Side-chain replacements in a minibinder against a helix-turn-helix transcriptional regulator

The target is a helix-turn-helix transcriptional regulator from Actinomycetota.

Target sequence: MAIAEPIACCAPLDQPGLSTEEAVATAELFKALGDPARVRIVNCLATTGEPVCICELNGPLGLAQPTVSHHMKRLVDVGLVEREQRGKWAFFSLKRDAVEKLAYVADLKGACC

Starting binder sequence: PIEEIERLAWLYYEADWDGDEEAQERLFEELYRLASESVRRRVRRLAEEQEDMDLSDAVFALYELSKEEEAEAQ

This is the structural model for those sequences.
């Protein structure tokens, strides 16, 4: 599922930088971040720098394990988080390419012209 | 009680990760029966309002609303 490339600077309005498919895919990623718990989970994953299991997130987030698992599943399904089975335990980490593409789309501080 | 609802919700999500549809359905049914009628009514209303609400969403709602109800009873 493709993440849109950053919008080209000064593009004419009748030549949009995103296809409909790219806009839909990008919207799904932003919808996944439209929940405070999922934002907090993504922040924890970004700042820890290592894969974590769900049990390590309950305390820091103040959320029960089923709550974290529900939100994590949504993040994995949309492609922001990668799940890796390590024996009996599943570990989760950010998919850097997806996060980077979201950052490119959201980067408005370098507004065109 | 809320402890058993939490345990069933946890088991539901383990089954969900494993793709075990039979376990998912069984665990949902147990959760639904154990939840209060007030919680069940609220979850049914959510399902009517959100046409794309799947089983995982319903389990989440059953658990979260049951926790809210328990907290209010204190």
């Amino acid at each position: 599922m493709a993440i849109a490339e950053p919008i080209a600077c000064c593009a004419p309005l009748d030549q949009p930088g995103l296809s409909t498919e790219e806009a839909v895919a990008t919207a799904e990623l932003f919808k996944a971040l439209g929940d405070p718990a999922r934002v907090r989970i993504v922040n924890c994953l970004a700042t820890t720098g290592e894969p974590v299991c769900i049990c390590e997130l309950n305390g820091p987030l103040g959320l029960a394990q089923p709550t974290v698992s529900h939100h994590m599943k949504r993040l994995v399904d949309v492609g922001l988080v990668e799940r890796e089975q390590r024996g009996k335990w599943a570990f989760f980490s950010l998919k850097r390419d997806a996060v980077e593409k979201l950052a490119y789309v959201a980067d408005l501080k370098g507004a065109c012209c | 009680p809320i402890e058993e609802i939490e345990r069933l919700a946890w088991l539901y999500y383990e089954a969900d990760w494993d793709g075990d549809e039979e376990a998912q359905e069984r665990l949902f049914e147990e959760l639904y029966r154990l939840a209060s009628e007030s919680v069940r009514r609220r979850v049914r209303r959510l399902a009517e309002e959100q046409e794309d609400m799947d089983l995982s969403d319903a389990v989440f709602a059953l658990y979260e609303l049951s926790k809210e109800e328990e907290a209010e009873a204190q």

All structures and outcomes below are computed, and none has been tested experimentally.

1. The S56E replacement is predicted to boost affinity for the target. In binder helix 4, serine only grazes target H70 and R74. The longer, acidic glutamate hydrogen-bonds to H70, packs against K73 and forms a salt bridge with R74. Binder D16 also meets target K73. These gains apparently outweigh lost polar links from binder W17, D54 and E64, and E56 enters the parent sequence.

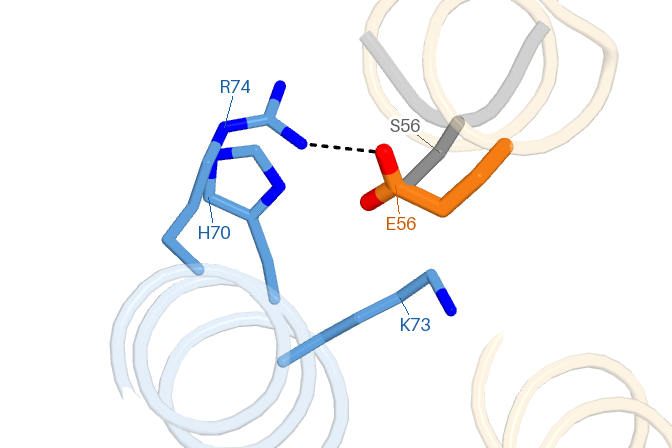
S56E beside target H70, K73 and R74, with the old side chain gray, the new one orange and target residues blue. In every panel, a dashed line is a polar contact in that particular model; the description keeps to bonds found in a majority of the models.

2. Under W17F/S38P, modelled binding is worse. W17, in binder helix 1, lies against target K73, V76, R83 and F92, while S38, in helix 3, makes no lasting contact. The variant cannot be placed reliably on the target. Proline may disrupt helix 3, but the two effects are not separated, and neither replacement is kept.

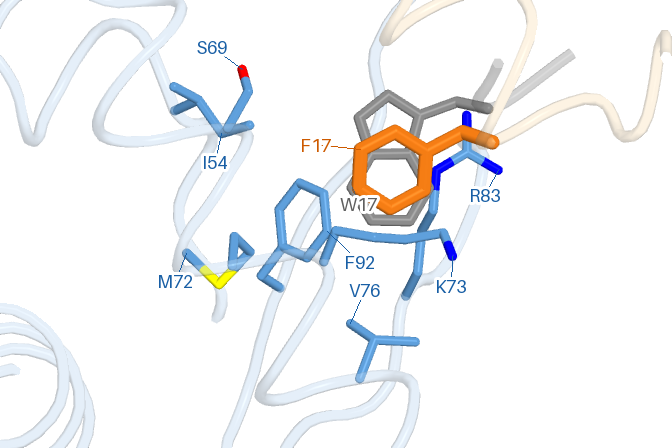
W17F with target M72, K73, V76, R83 and F92.

3. Once Y63F/K67E is in the sequence, expected affinity is higher. In binder helix 4, Y63 rests on target P66, whereas F63, lacking the hydroxyl, covers both A64 and P66. Binder residue 67 stays peripheral, brushing target A64 instead of T67. Better nonpolar packing or the charge reversal could be responsible, and both replacements are carried forward.

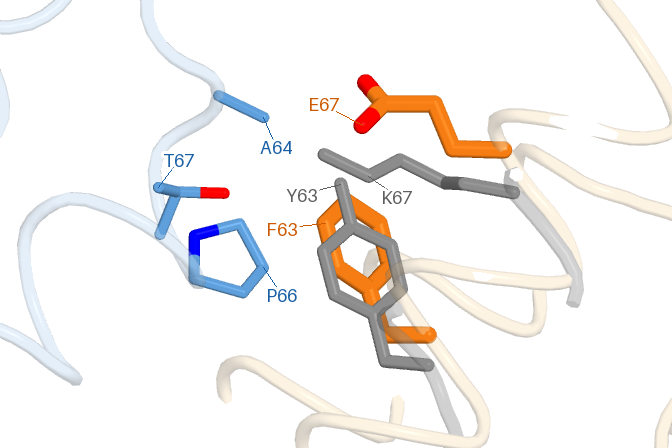
Y63F/K67E near target A64, P66 and T67.

4. In the prediction, W10Q/W17D seems to hurt binding. Q10, in binder helix 1, retains tryptophan's contact with target Q65. D17 forms a salt bridge with target R83 but gives up K73, V76 and F92, and binder D16 also leaves K73. An ion pair is probably a poor exchange for covering this largely nonpolar patch. The parent sequence stands.

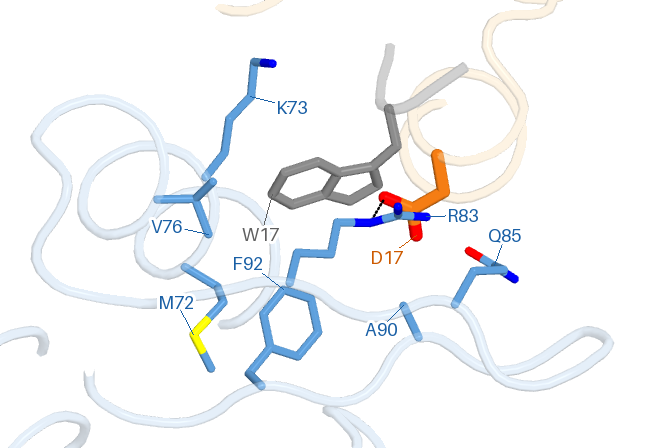
W17D with target K73, V76, R83 and F92.

5. The Y13H replacement compromises predicted affinity. In binder helix 1, histidine contacts target P66, S69 and H70 as tyrosine does, and adds a hydrogen bond to S69. Binder E56 shifts its packing from target K73 to H70. The contacts do not clearly explain the decline, although the smaller, more polar ring may fill the site less well. Y13 stays.

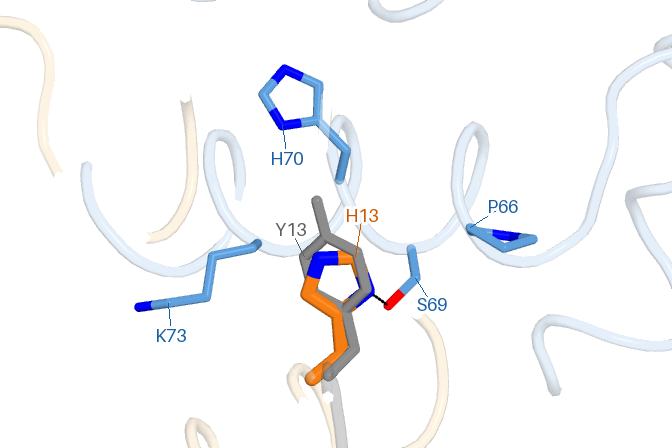
Y13H beside target P66, S69 and H70.

6. Under W10N, computed binding is better. Tryptophan touches only target Q65, while the much smaller asparagine lies against both Q65 and P66. A compact polar side chain may fit the start of this target helix more readily than a bulky indole. N10 joins the parent sequence.

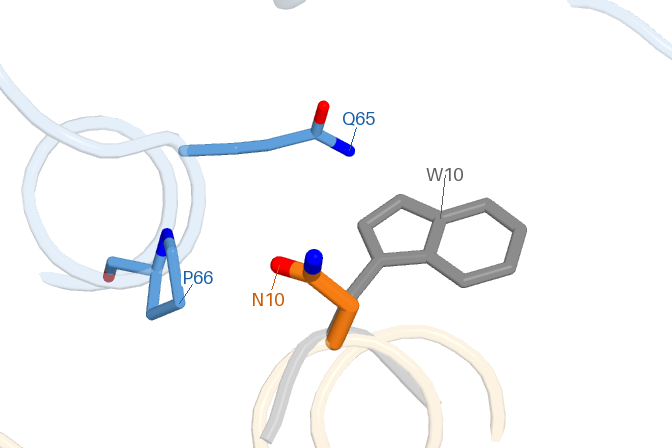
W10N beside target Q65 and P66.

7. With Y13H/E56R/D57S in the sequence, predicted affinity is far lower. The model finds no dependable binding arrangement. In the parent sequence, binder E56 and D57 both pair with target R74; the variant removes both acids and puts a positive charge near target K73 and R74. Repulsion plausibly compounds the cost of H13 seen in variant 5. All three replacements are discarded.

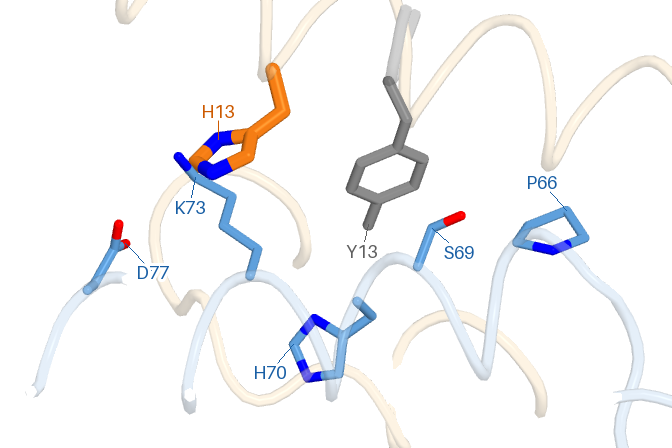
Y13H, with the variant laid onto the earlier design's pose, near target P66, S69, H70 and K73.

8. By computation, F63Q/E67Y seems to hurt binding severely. No convincing complex emerges. Polar glutamine replaces the ring covering target A64 and P66, while tyrosine adds bulk where glutamate only skims A64. Loss of the ring is a plausible but unisolated cause, and the parent sequence is retained.

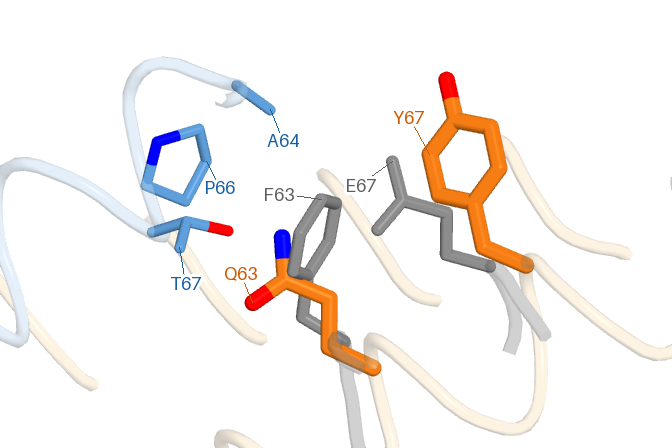
F63Q/E67Y near target A64, P66 and T67.

9. The F60L replacement is expected to weaken affinity. Both side chains, in binder helix 4, pack against target T67 and H70, but a flat ring may suit the histidine better than branched leucine does. Nearby, binder E56 loses its hydrogen bond to target H70. New salt bridges (binder E56 to target K73, binder D54 to target R74) apparently do not compensate, and F60 stays.

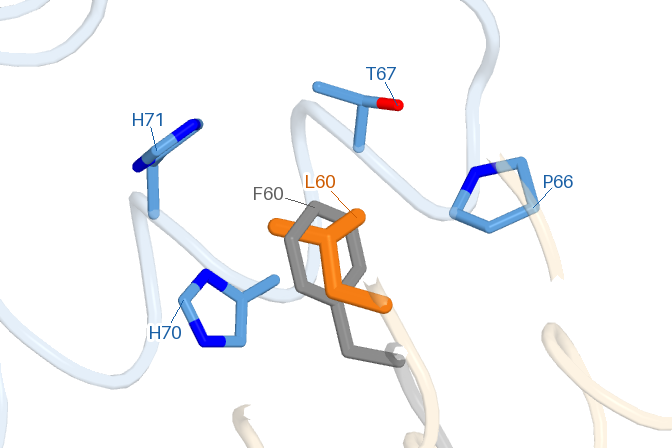
F60L with target P66, T67, H70 and H71.

10. Under W17L, predicted binding is worse. Leucine keeps only the contact with target R83, leaving K73, V76 and F92 uncovered. Hydrophobicity alone thus appears insufficient at a position where an aromatic ring spans the patch. The replacement is not adopted.

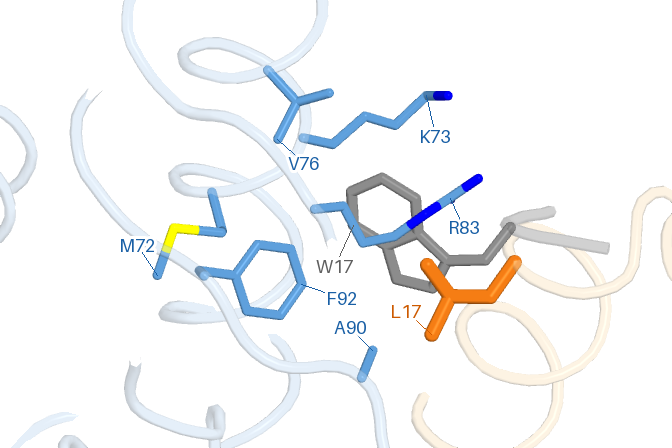
W17L with target K73, V76, R83 and F92.

11. Once D16A/W17F/E56D is in the sequence, modelled affinity is higher. F17 keeps tryptophan's partners and adds target I54 and M72, suggesting that the smaller ring seats more deeply. A16 still packs against target K73 but gives up the salt bridge to it. D56 loses the hydrogen bond to target H70 and pairs with both K73 and R74, despite lying near the like-charged target D77. Elsewhere, binder Y13 hydrogen-bonds to target H70, and binder D18 and D54 form salt bridges with target R83 and R74, respectively. No replacement can be credited alone, though the result points to proline as the likelier problem in variant 2. All three are carried forward.

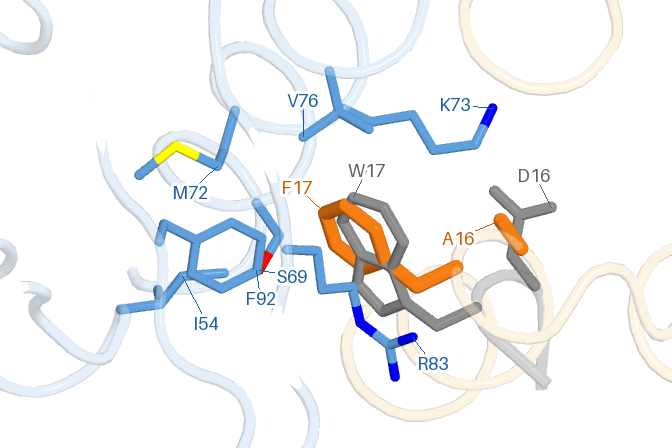
W17F and D16A with target I54, M72, K73, V76, R83 and F92.

12. In the model, Y13R seems to hurt binding greatly. Tyrosine packs across target P66, S69 and H70 and hydrogen-bonds to H70, whereas the arginine variant has no reliable docked position. A flexible cation probably cannot substitute for the ring, particularly on a helix that already carries target K73 and R74. Y13 is kept.

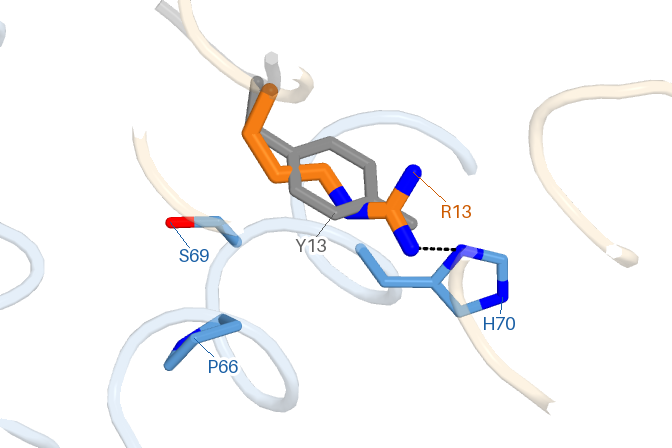
Y13R beside target P66, S69 and H70.

13. The N10D replacement leaves predicted affinity about the same. Aspartate closely matches asparagine in shape and makes the same contacts with target Q65 and P66, so size appears to matter more here than negative charge. The parent sequence keeps N10.

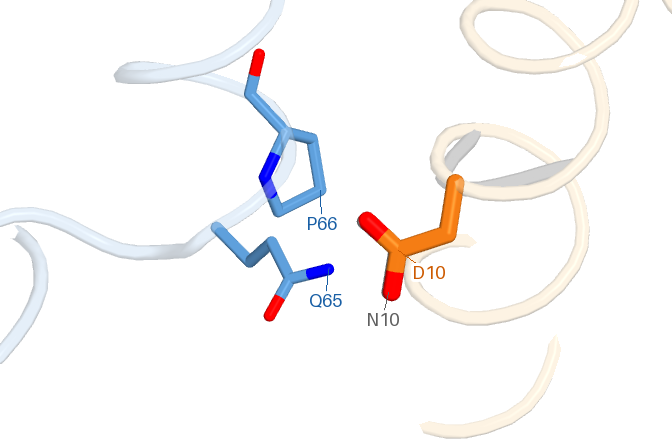
N10D beside target Q65 and P66.

14. Under E6K/Y13L/A16G, computed binding is far worse. The variant does not settle convincingly on the target. Within binder helix 1, it reverses a charge beside target P66, removes the ring that engages target H70, and replaces the methyl group against target K73 with helix-destabilizing glycine. Any of these could contribute, and none is retained.

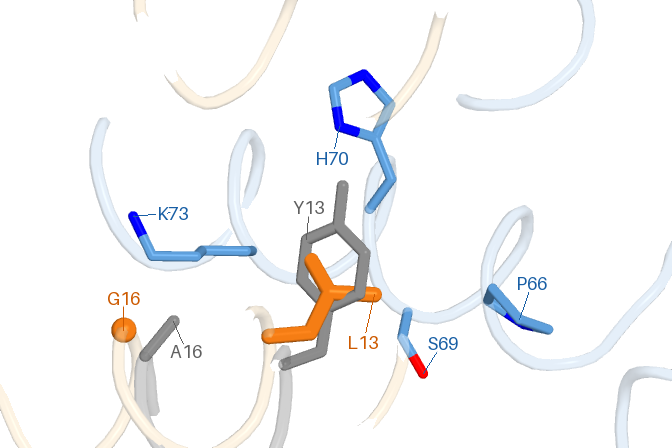
Y13L and A16G with target P66, S69, H70 and K73.

15. With D56E/F63L/E64V in the sequence, expected affinity is lower. E56 pairs with target K73 but no longer with R74, and remains near D77. L63 holds target P66 but loses A64, V64 gives up a marginal contact with target T67, and binder N10 leaves target Q65. Because glutamate at 56 is favorable in variant 1, the decline may reflect the surrounding sequence or the lost ring at 63. The parent sequence is unchanged.

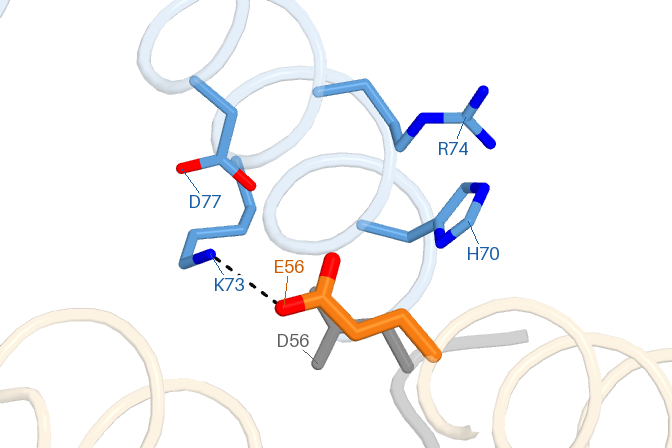
D56E with target H70, K73, R74 and D77.

16. As modelled, A16N seems to hurt binding sharply. Asparagine keeps the packing against target K73 and adds a hydrogen bond to it, but binder D56 loses its salt bridge to that lysine. Competition for K73 may contribute, although the contacts do not account for so large a decline. A16 stays.

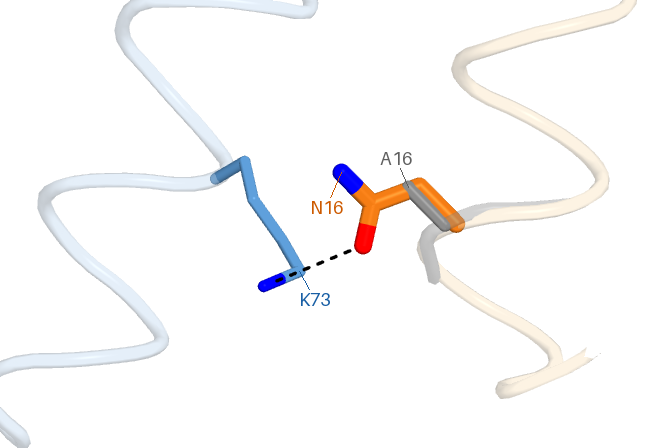
A16N beside target K73.

The best design is variant 11, which carries W10N/D16A/W17F/S56D/Y63F/K67E relative to the start. It is predicted to bind far better than the starting binder, with a confidently modelled interface.

Final binder sequence: PIEEIERLANLYYEAAFDGDEEAQERLFEELYRLASESVRRRVRRLAEEQEDMDLDDAVFALFELSEEEEAEAQ

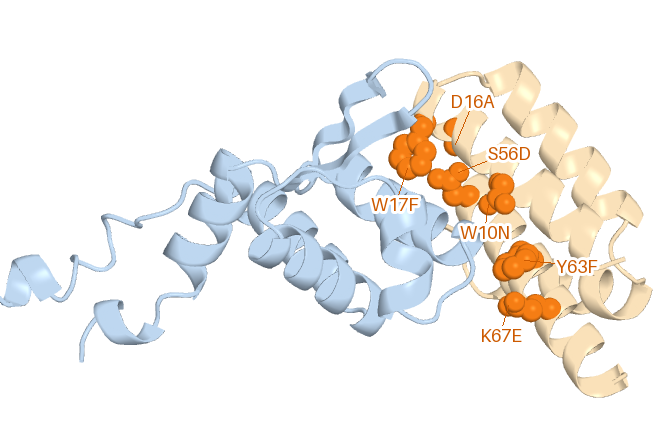
The final complex, with the target pale blue, the binder pale orange and side chains that differ from the start as orange spheres.

The predictions favor a binder whose helices 1 and 4 present aromatic rings along the target helix running from Q65 to D77. Binder Y13 covers target P66, S69 and H70; F17 occupies the patch formed by target I54, M72, K73, V76, R83 and F92; F60 lies on target T67 and H70; and F63 covers target A64 and P66. Acids complement the target's basic residues, with binder D54, D56 and D57 gathered around R74, D56 also reaching K73, and binder D18 paired with R83. Compact side chains are favored at binder position 10 (asparagine or aspartate) and position 16 (alanine).

The predictions disfavor leucine at 17 or 60, histidine or arginine at 13, and asparagine at 16, even where a new hydrogen bond or salt bridge appears. On the weaker evidence of combined replacements, they also argue against losing the ring at 63, placing aspartate at 17, removing the acids at 56 and 57, and introducing proline or glycine into the binder's helices.